# Mutating a minibinder against the UPF0311 protein AWL63_04665

The target is the bacterial UPF0311 protein AWL63_04665.

Target sequence: MTDSSVPTLDFVFSIRVAVSAPVETGLVDGHRRRCIPITGGSVDGPRLHGVVMPLGADWQTIDSDGVTELDARYAIMAHDGTIIEVRNRGVRVAAPEVSDRLARGEPVDPALYYFRTAPRFTVAAGPHDWLRRTLFVGAGLRRPDHVLISIYAVG

Starting binder sequence: DDDDDDEDDDEDLEDFVKIMRKAFKKFLKKEGDEVDEEDLEAFLAMMKKIYKTFDEFNGDGKSFAKALKDNPDALERLIRYFLRNR

A model of the two together, with the target as the first chain:
């Protein structure tokens, strides 16, 4: 009999989120706000095959202490035509000088930052309904023109 | 000769785009809204990109187009989502 008090993480799919140049929206007392448009992408994995719709954005708050709060809102089109809405909030944490490099779009060794998310999915009843019935953790890699997020289901 | 594959791919995408154009206009007429040509062209550009992305994954563009045609409720939800988030 397994001990259900210890959750597991099972890989279910990756999301490659293509992005364009950030749009700065304000600076308030060291809290830099910006919007990063989402231009497309792909979804691939054992549980889901689809594309990222080129609608949406990641809304970021970048703090002077190296913490970046992420709030991405977009949609995936599954191969069967189902729209899956995504709200993916998380944090990216690095030393302030590394955070500045990340914000400028410079390549950064992933060992120099922490990038984790807690995505939520909204989808109608059907073959993708398991996305509403499960909690997830995302592990992110930031590249100059996209973000790769590996999604794990919490068992 | 081998040019048939290129001609068929272009024809399939063009047929898909024609279907998406009709669906978008039909949806707006049904909702009592006017068709904004900028919205229509942005919607079609999005659908072309989605088709091509699936096609790059093992040639799934045609099967995606068929799945969407066979599921008019999904297509309606897609158009509504686009208009809400454009």
């Amino acid at each position: 009999m397994t001990d259900s008090s210890v959750p597991t993480l099972d890989f279910v799919f990756s999301i490659r989120v293509a992005v364009s140049a950030p749009v700065e929206t304000g600076l308030v007392d060291g809290h830099r706000r910006r919007c990063i448009p989402i231009t497309g992408g792909s979804v691939d994995g054992p549980r889901l095959h689809g594309v990222v719709m080129p609608l949406g954005a990641d809304w970021q708050t970048i703090d002077s202490d190296g913490v970046t709060e992420l709030d991405a809102r977009y949609a995936i089109m599954a191969h069967d035509g189902t729209i899956i809405e995504v709200r993916n909030r998380g944090v990216r944490v690095a030393a302030p000088e590394v955070s500045d490099r990340l914000a400028r779009g410079e390549p950064v060794d992933p060992a120099l930052y922490y990038f984790r998310t807690a995505p939520r999915f909204t989808v109608a009843a059907g073959p993708h309904d398991w996305l509403r019935r499960t909690l997830f953790v995302g592990a992110g890699l930031r590249r100059p023109d996209h973000v790769l997020i590996s999604i794990y289901a919490v068992g | 000769d081998d040019d048939d594959d290129d001609e068929d791919d272009d024809e399939d995408l063009e047929d898909f785009v024609k279907i998406m154009r009709k669906a978008f206009k039909k949806f707006l007429k049904k909702e009592g809204d006017e068709v904004d040509e900028e919205d229509l062209e942005a919607f079609l550009a999005m659908m072309k990109k989605i088709y091509k992305t699936f096609d790059e994954f093992n040639g799934d563009g045609k099967s995606f187009a068929k799945a969407l045609k066979d599921n008019p409720d999904a297509l309606e939800r897609l158009i509504r989502y686009f208009l809400r988030n454009r």

All structures and binding outcomes here are computational predictions, not laboratory measurements.

## 1. S to N at position 63

In the starting design, our first baseline, binder S63 on helix 3 hydrogen-bonds to target H79. The change to asparagine seems to hurt predicted binding.

The variant cannot be placed reliably on the target, so its contacts are unknown. Asparagine can also form hydrogen bonds, but its extra length may spoil the geometry. S63 stays.

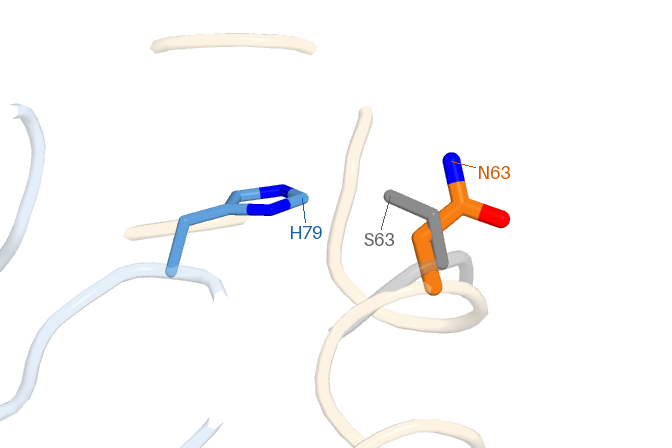
S to N at binder position 63, with the old side chain gray, the new one orange and target H79 blue. Here and below, any dashes link polar atoms that lie close in one sampled model; only those that persist from model to model count as bonds in the text.

## 2. F to L at position 54 and F to Y at position 57

On binder helix 2, F54 lies against target H49, G50, V51 and H79, while F57 touches target H49. With both mutated, the variant is predicted to bind far less strongly than the baseline.

No dependable bound structure emerges. Leucine gives up a broad aromatic face and tyrosine adds a hydroxyl that needs accommodating, so either could be responsible. Neither is kept.

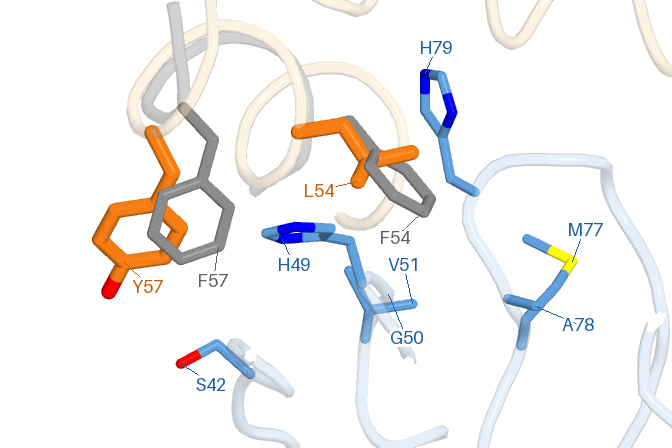
F to L at position 54 and F to Y at position 57, with target residues including H49, G50, V51 and H79.

## 3. D to M at position 60

Binder D60, on helix 3, hydrogen-bonds to target H49 and rests against target H79. Built from the baseline, the methionine variant is the weaker predicted binder.

Its placement is too uncertain to read contacts from. Methionine is a poor substitute for a carboxylate as a hydrogen-bond acceptor, which plausibly matters beside these histidines. D60 stays.

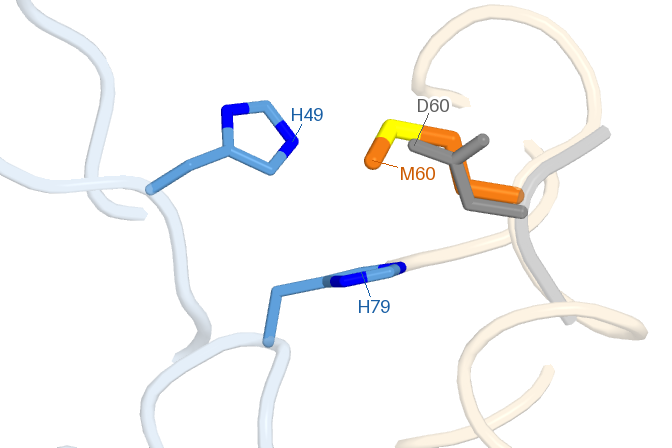
D to M at position 60, beside target H49 and H79.

## 4. N to H at position 58

Binder N58, on helix 2, has no lasting contact with the target. It would seem that histidine here leaves predicted affinity far higher.

H58 hydrogen-bonds to the backbone of target V43 and G50 and sits against target D44 and H49. Elsewhere, binder I50 reaches target M53, binder F54 reaches target M77, and binder D60 gains a hydrogen bond to target H79, although binder F57 leaves target H49.

An imidazole ring can donate a hydrogen bond at one nitrogen and accept at the other. That may let it bridge the target's strands where the shorter asparagine does not. This variant becomes the baseline.

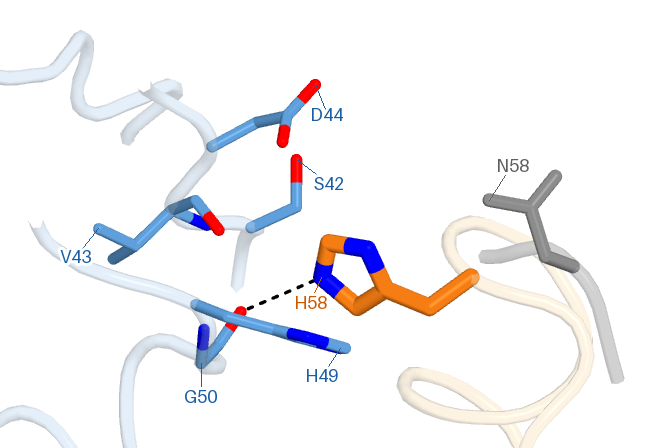
N to H at position 58, with the old binder laid onto the new pose near target V43, D44, H49 and G50.

## 5. F to A at position 54

Binder F54 now nestles among target H49, G50, V51, M77 and H79. Cutting it back to alanine seems to hurt predicted binding badly.

A54 only grazes target V51, and binder D60 and S63 lose their hydrogen bonds to target H79. New contacts from binder I50 to target M77 and binder H58 to target D44 do not compensate. The ring probably both fills space and steadies the neighbouring polar contacts. F54 stays.

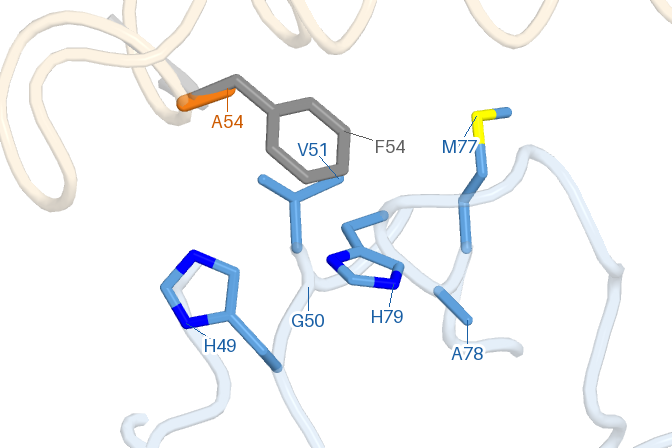
F to A at position 54, among target H49, G50, V51, M77 and H79.

## 6. T to L at position 53

Binder T53, on helix 2, touches target V51. The leucine variant is computed to bind less strongly than the baseline.

L53 still meets target V51, and binder F57 gains target G41. However, binder I50 loses target V51, and binder H58 loses its hydrogen bond to the target V43 backbone. Leucine's shape may nudge the helix out of its favored position. T53 stays.

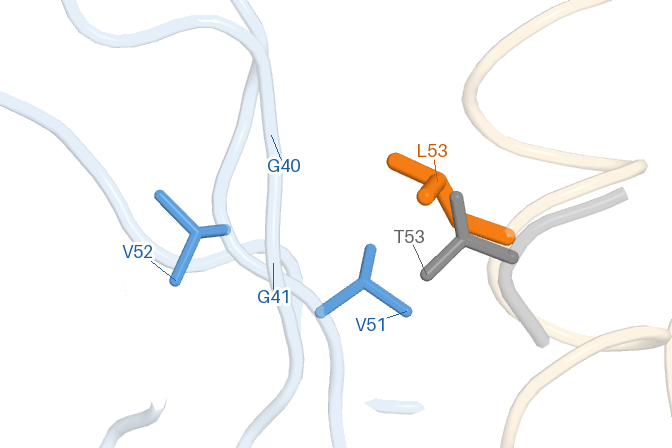
T to L at position 53, near target G40, G41, V51 and V52.

## 7. A to N at position 67

Binder A67, on helix 3, rests against D80 in a target loop. Set against the baseline, the asparagine variant is the stronger predicted binder.

N67 keeps that contact and hydrogen-bonds to both the backbone and side chain of target H79. The backbone of binder D60 also gains a hydrogen bond to that histidine. An amide offers a donor and an acceptor where alanine offers only a methyl group, which likely suits this polar loop. N67 joins H58 in the baseline.

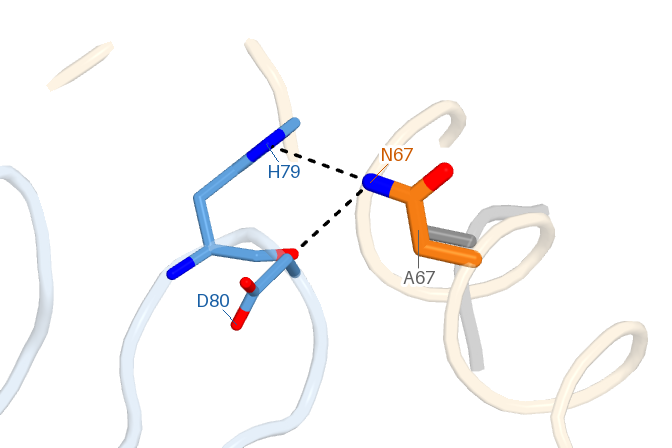
A to N at position 67, beside target H79 and D80.

## 8. I to L at position 19 and T to M at position 53

Binder I19, on helix 1, makes no consistent target contact, while binder T53 touches target V51. It would seem that mutating both leaves predicted affinity about where it was.

L19 remains off the interface, and M53 meets target G40 and V51. As with L53, binder F57 gains target G41 and binder I50 loses target V51. This time binder H58 keeps its hydrogen bonds, though the binder D60 backbone releases target H79. Flexible methionine may fit more easily than leucine, but the paired mutation clouds that comparison. Neither is kept.

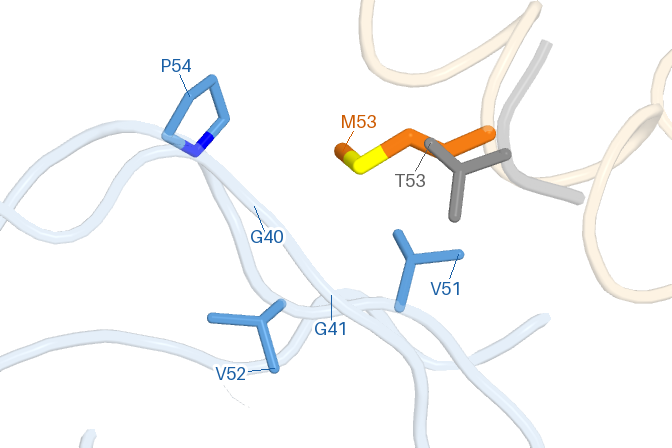
T to M at position 53, near target G40, G41, V51, V52 and P54.

## 9. N to S at position 67 and Y to E at position 81

Binder N67 engages target H79 and D80. Binder Y81, on helix 4, covers target M53, L55, A75, I83 and E85. The double change seems to hurt predicted binding severely.

There is no trustworthy bound arrangement to inspect. Glutamate would bring negative charge to a largely hydrophobic patch beside target E85, and serine may be too short to replace asparagine's hydrogen bonds. Their effects cannot be separated, and both are dropped.

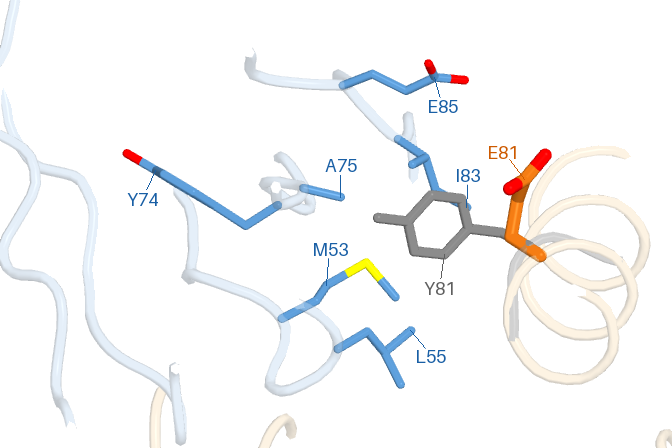
Y to E at position 81, with target M53, L55, A75, I83 and E85.

## 10. K to E at position 49 and F to G at position 64

Binder K49, on helix 2, hydrogen-bonds to the target T39 backbone and touches target P54. Binder F64, on helix 3, lies against target M77 and H79, and its backbone hydrogen-bonds to the latter. The variant is expected to bind far less strongly than the baseline.

E49 holds no stable contact, and G64 merely brushes target H79. Binder D60, S63 and N67 also lose hydrogen bonding to that histidine. Glutamate cannot donate to a backbone carbonyl, while glycine removes a ring and tends to loosen helices, so both may contribute. The baseline stands.

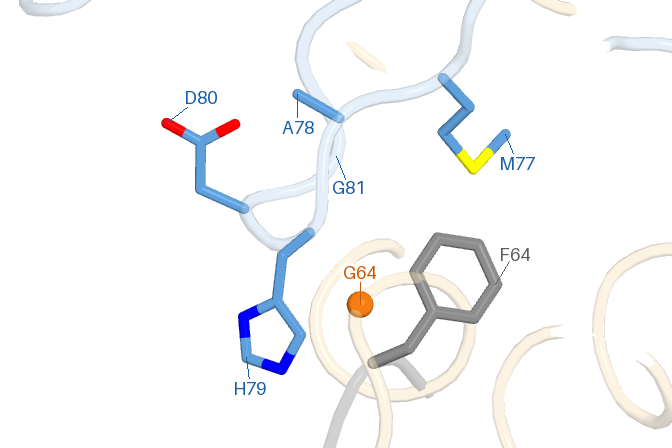
F to G at position 64, near target M77, A78, H79, D80 and G81.

## 11. Y to L at position 81

Binder Y81 spans target M53, L55, A75, I83 and E85. Made from the baseline, the leucine variant is by far the weaker predicted binder.

L81 reaches only target M53 and I83, and the backbones of binder D60 and F64 lose their hydrogen bonds to target H79. Hydrophobicity alone appears insufficient here, and the patch probably needs the breadth of a ring. Y81 stays.

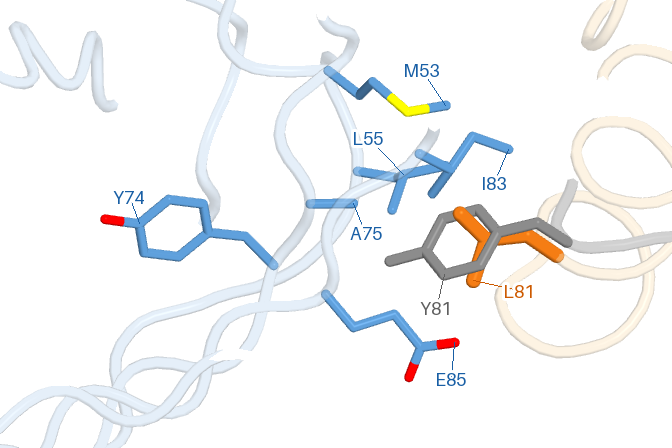
Y to L at position 81, facing target M53, L55, A75, I83 and E85.

## 12. F to L at position 64

Binder F64 sits against target M77 and H79. It would seem that leucine in its place leaves modelled affinity much lower.

L64 keeps target M77 but loses target H79, as do the hydrogen bonds from binder S63 and the binder D60 backbone. D60 also gives up its bond to target H49. The phenyl ring may hold target H79 where the polar side chains can reach it. F64 stays.

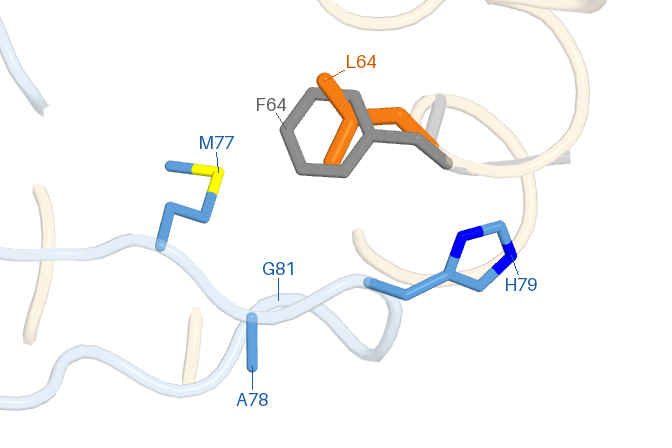
F to L at position 64, beside target M77, A78, H79 and G81.

## 13. F to Y at position 57 and Y to R at position 81

In this baseline, binder F57 touches target S42, and binder Y81 covers the patch around target M53 and I83. The two changes together seem to hurt predicted binding greatly.

Y57 contacts target R16 and S42, but R81 only skims target L55, Y74, A75, I83 and E85. Binder F54 loses target M77, and the binder's backbone hydrogen bonds to target H79 disappear. Arginine forms no salt bridge with target E85, despite their opposite charges. Losing Y81 is the likelier cause, given variant 11, although Y57 is not tested alone. Neither is kept.

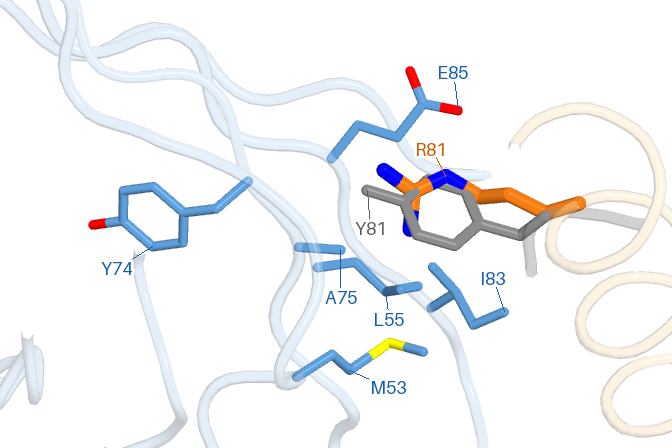
Y to R at position 81, with target L55, Y74, A75, I83 and E85.

## 14. L to A at position 78 and F to L at position 82

On binder helix 4, L78 contacts target M77 and I83, and F82 contacts target L55. The variant is predicted to bind less strongly than the baseline.

Both smaller side chains make only glancing contact with those partners. Binder I50 replaces binder F54 against target M77, and the binder D60 backbone loses its bond to target H79. Reduced hydrophobic burial is a reasonable explanation, though each mutation's share is unknown. The baseline stands.

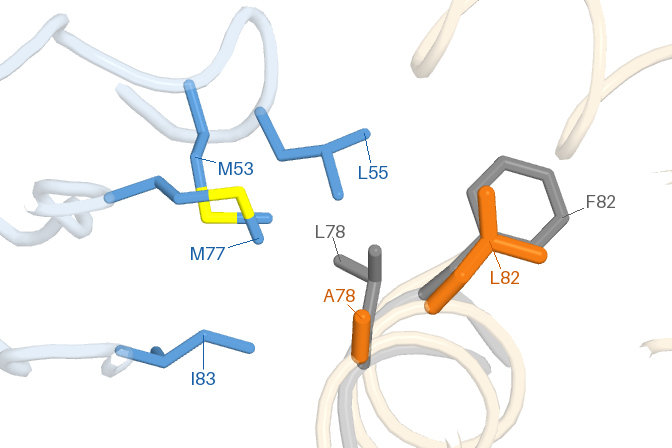
L to A at position 78 and F to L at position 82, near target M53, L55, M77 and I83.

## 15. K to Q at position 49 and A to K at position 74

Binder K49 hydrogen-bonds to the target T39 backbone and touches target P54. Binder A74, on helix 4, just brushes target G81. Compared with the baseline, this variant is the stronger predicted binder.

Q49 preserves lysine's contacts, probably because its amide can still donate a hydrogen bond, unlike glutamate. K74 forms a salt bridge with target D80, hydrogen-bonds to its backbone and lies along target G81. The new contacts point toward K74, but no variant isolates it, so the gain belongs to the pair. Both enter the baseline.

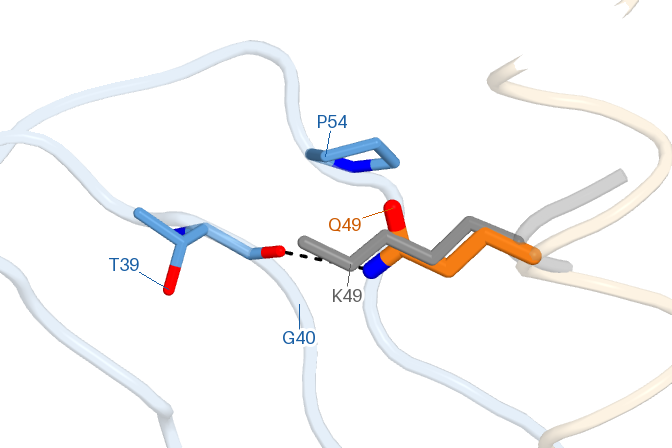
K to Q at position 49, beside target T39, G40 and P54.

## 16. Y to L at position 81

With Q49 and K74 in place, binder Y81 still covers target M53, L55, A75, I83 and E85. It would seem that leucine leaves predicted affinity lower.

Once again, L81 retains only target M53 and I83. The penalty is smaller than in variant 11, perhaps because the hydrogen bonds to target H79 survive this time. Y81 stays.

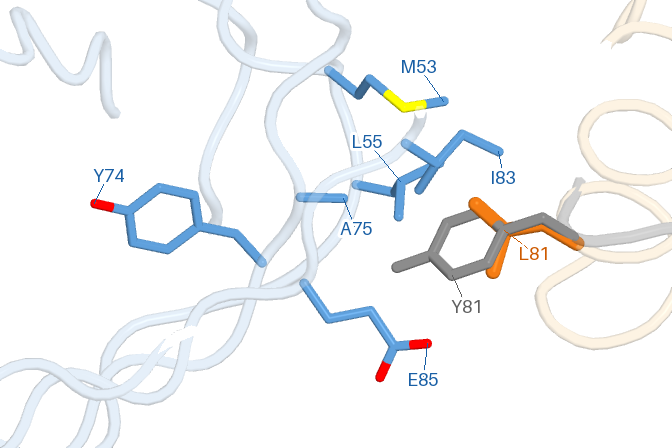
Y to L at position 81, near target M53, L55, A75, I83 and E85.

## 17. F to L at position 64

Binder F64 still meets target M77 and H79 in the updated baseline. The change to leucine seems to hurt predicted binding.

L64 touches only target M77, and binder D60, S63 and N67 each lose hydrogen bonding to target H79. Binder I50 gains target M53 and binder F54 gains target A78, without making up the difference. The loss is milder than in variant 12, but again suggests that the ring supports its polar neighbours. F64 stays.

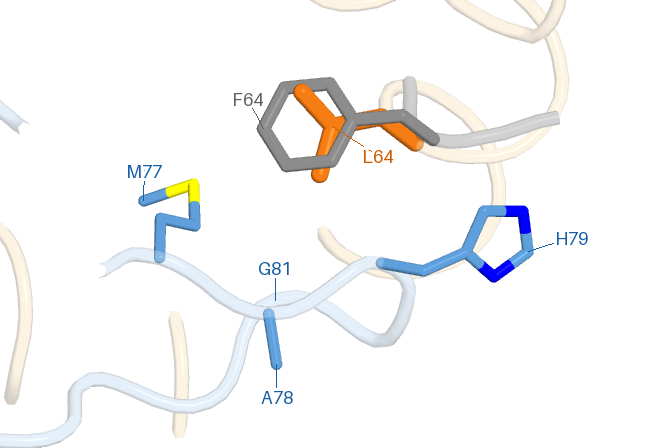
F to L at position 64, with target M77, A78, H79 and G81.

## 18. E to Q at position 14

Binder E14, on helix 1, has no persistent partner on the target. The glutamine variant is computed to bind about as strongly as the baseline.

Q14 finds no partner either, so this charge probably lies too far from the interface to matter. The mutation is not kept.

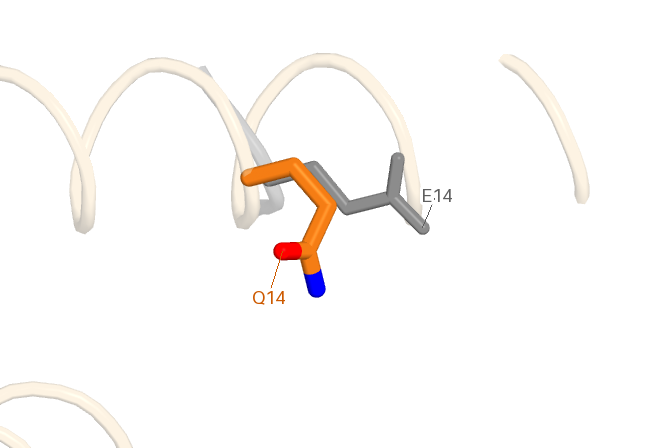
E to Q at position 14, with no target residue close enough to draw.

## What this target wants from a binder

The best design carries N to H at position 58, A to N at position 67, K to Q at position 49 and A to K at position 74. It is predicted to bind far better than the start, with a confidently modelled interface.

Final binder sequence: DDDDDDEDDDEDLEDFVKIMRKAFKKFLKKEGDEVDEEDLEAFLAMMKQIYKTFDEFHGDGKSFAKNLKDNPDKLERLIRYFLRNR

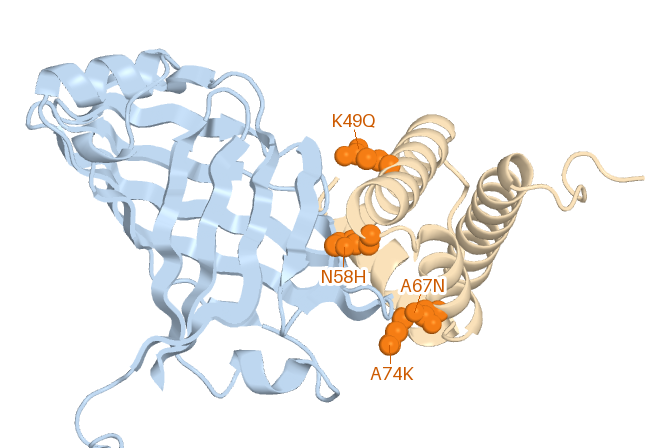
The whole final complex, with the target pale blue, the binder pale orange and side chains that differ from the start as orange spheres.

The predictions favor aromatic side chains at three binder positions: F54 against target V51 and its neighbours, F64 against target M77 and H79, and Y81 across the patch around target M53 and I83. Binder M46, I50, L78 and F82 extend the hydrophobic surface, although the first two are never varied and the others only together.

Around that surface, they favor well-placed polar groups. Binder H58, the largest single gain, links to the backbone of target V43 and G50. Binder D60, S63 and N67 hydrogen-bond to target H79. Binder Q49 and K74, favored as a pair, supply a donor for the target T39 backbone and a positive charge for target D80.

They disfavor shrinking the three aromatic side chains, even to leucine, and trimming binder L78 and F82 together. They also disfavor leucine at binder position 53, methionine at 60 and asparagine at 63. A charge at binder position 81 or glutamate at 49 looks unpromising, though that evidence comes from paired mutations. The helix 1 mutations tried, away from the interface, offer no predicted gain.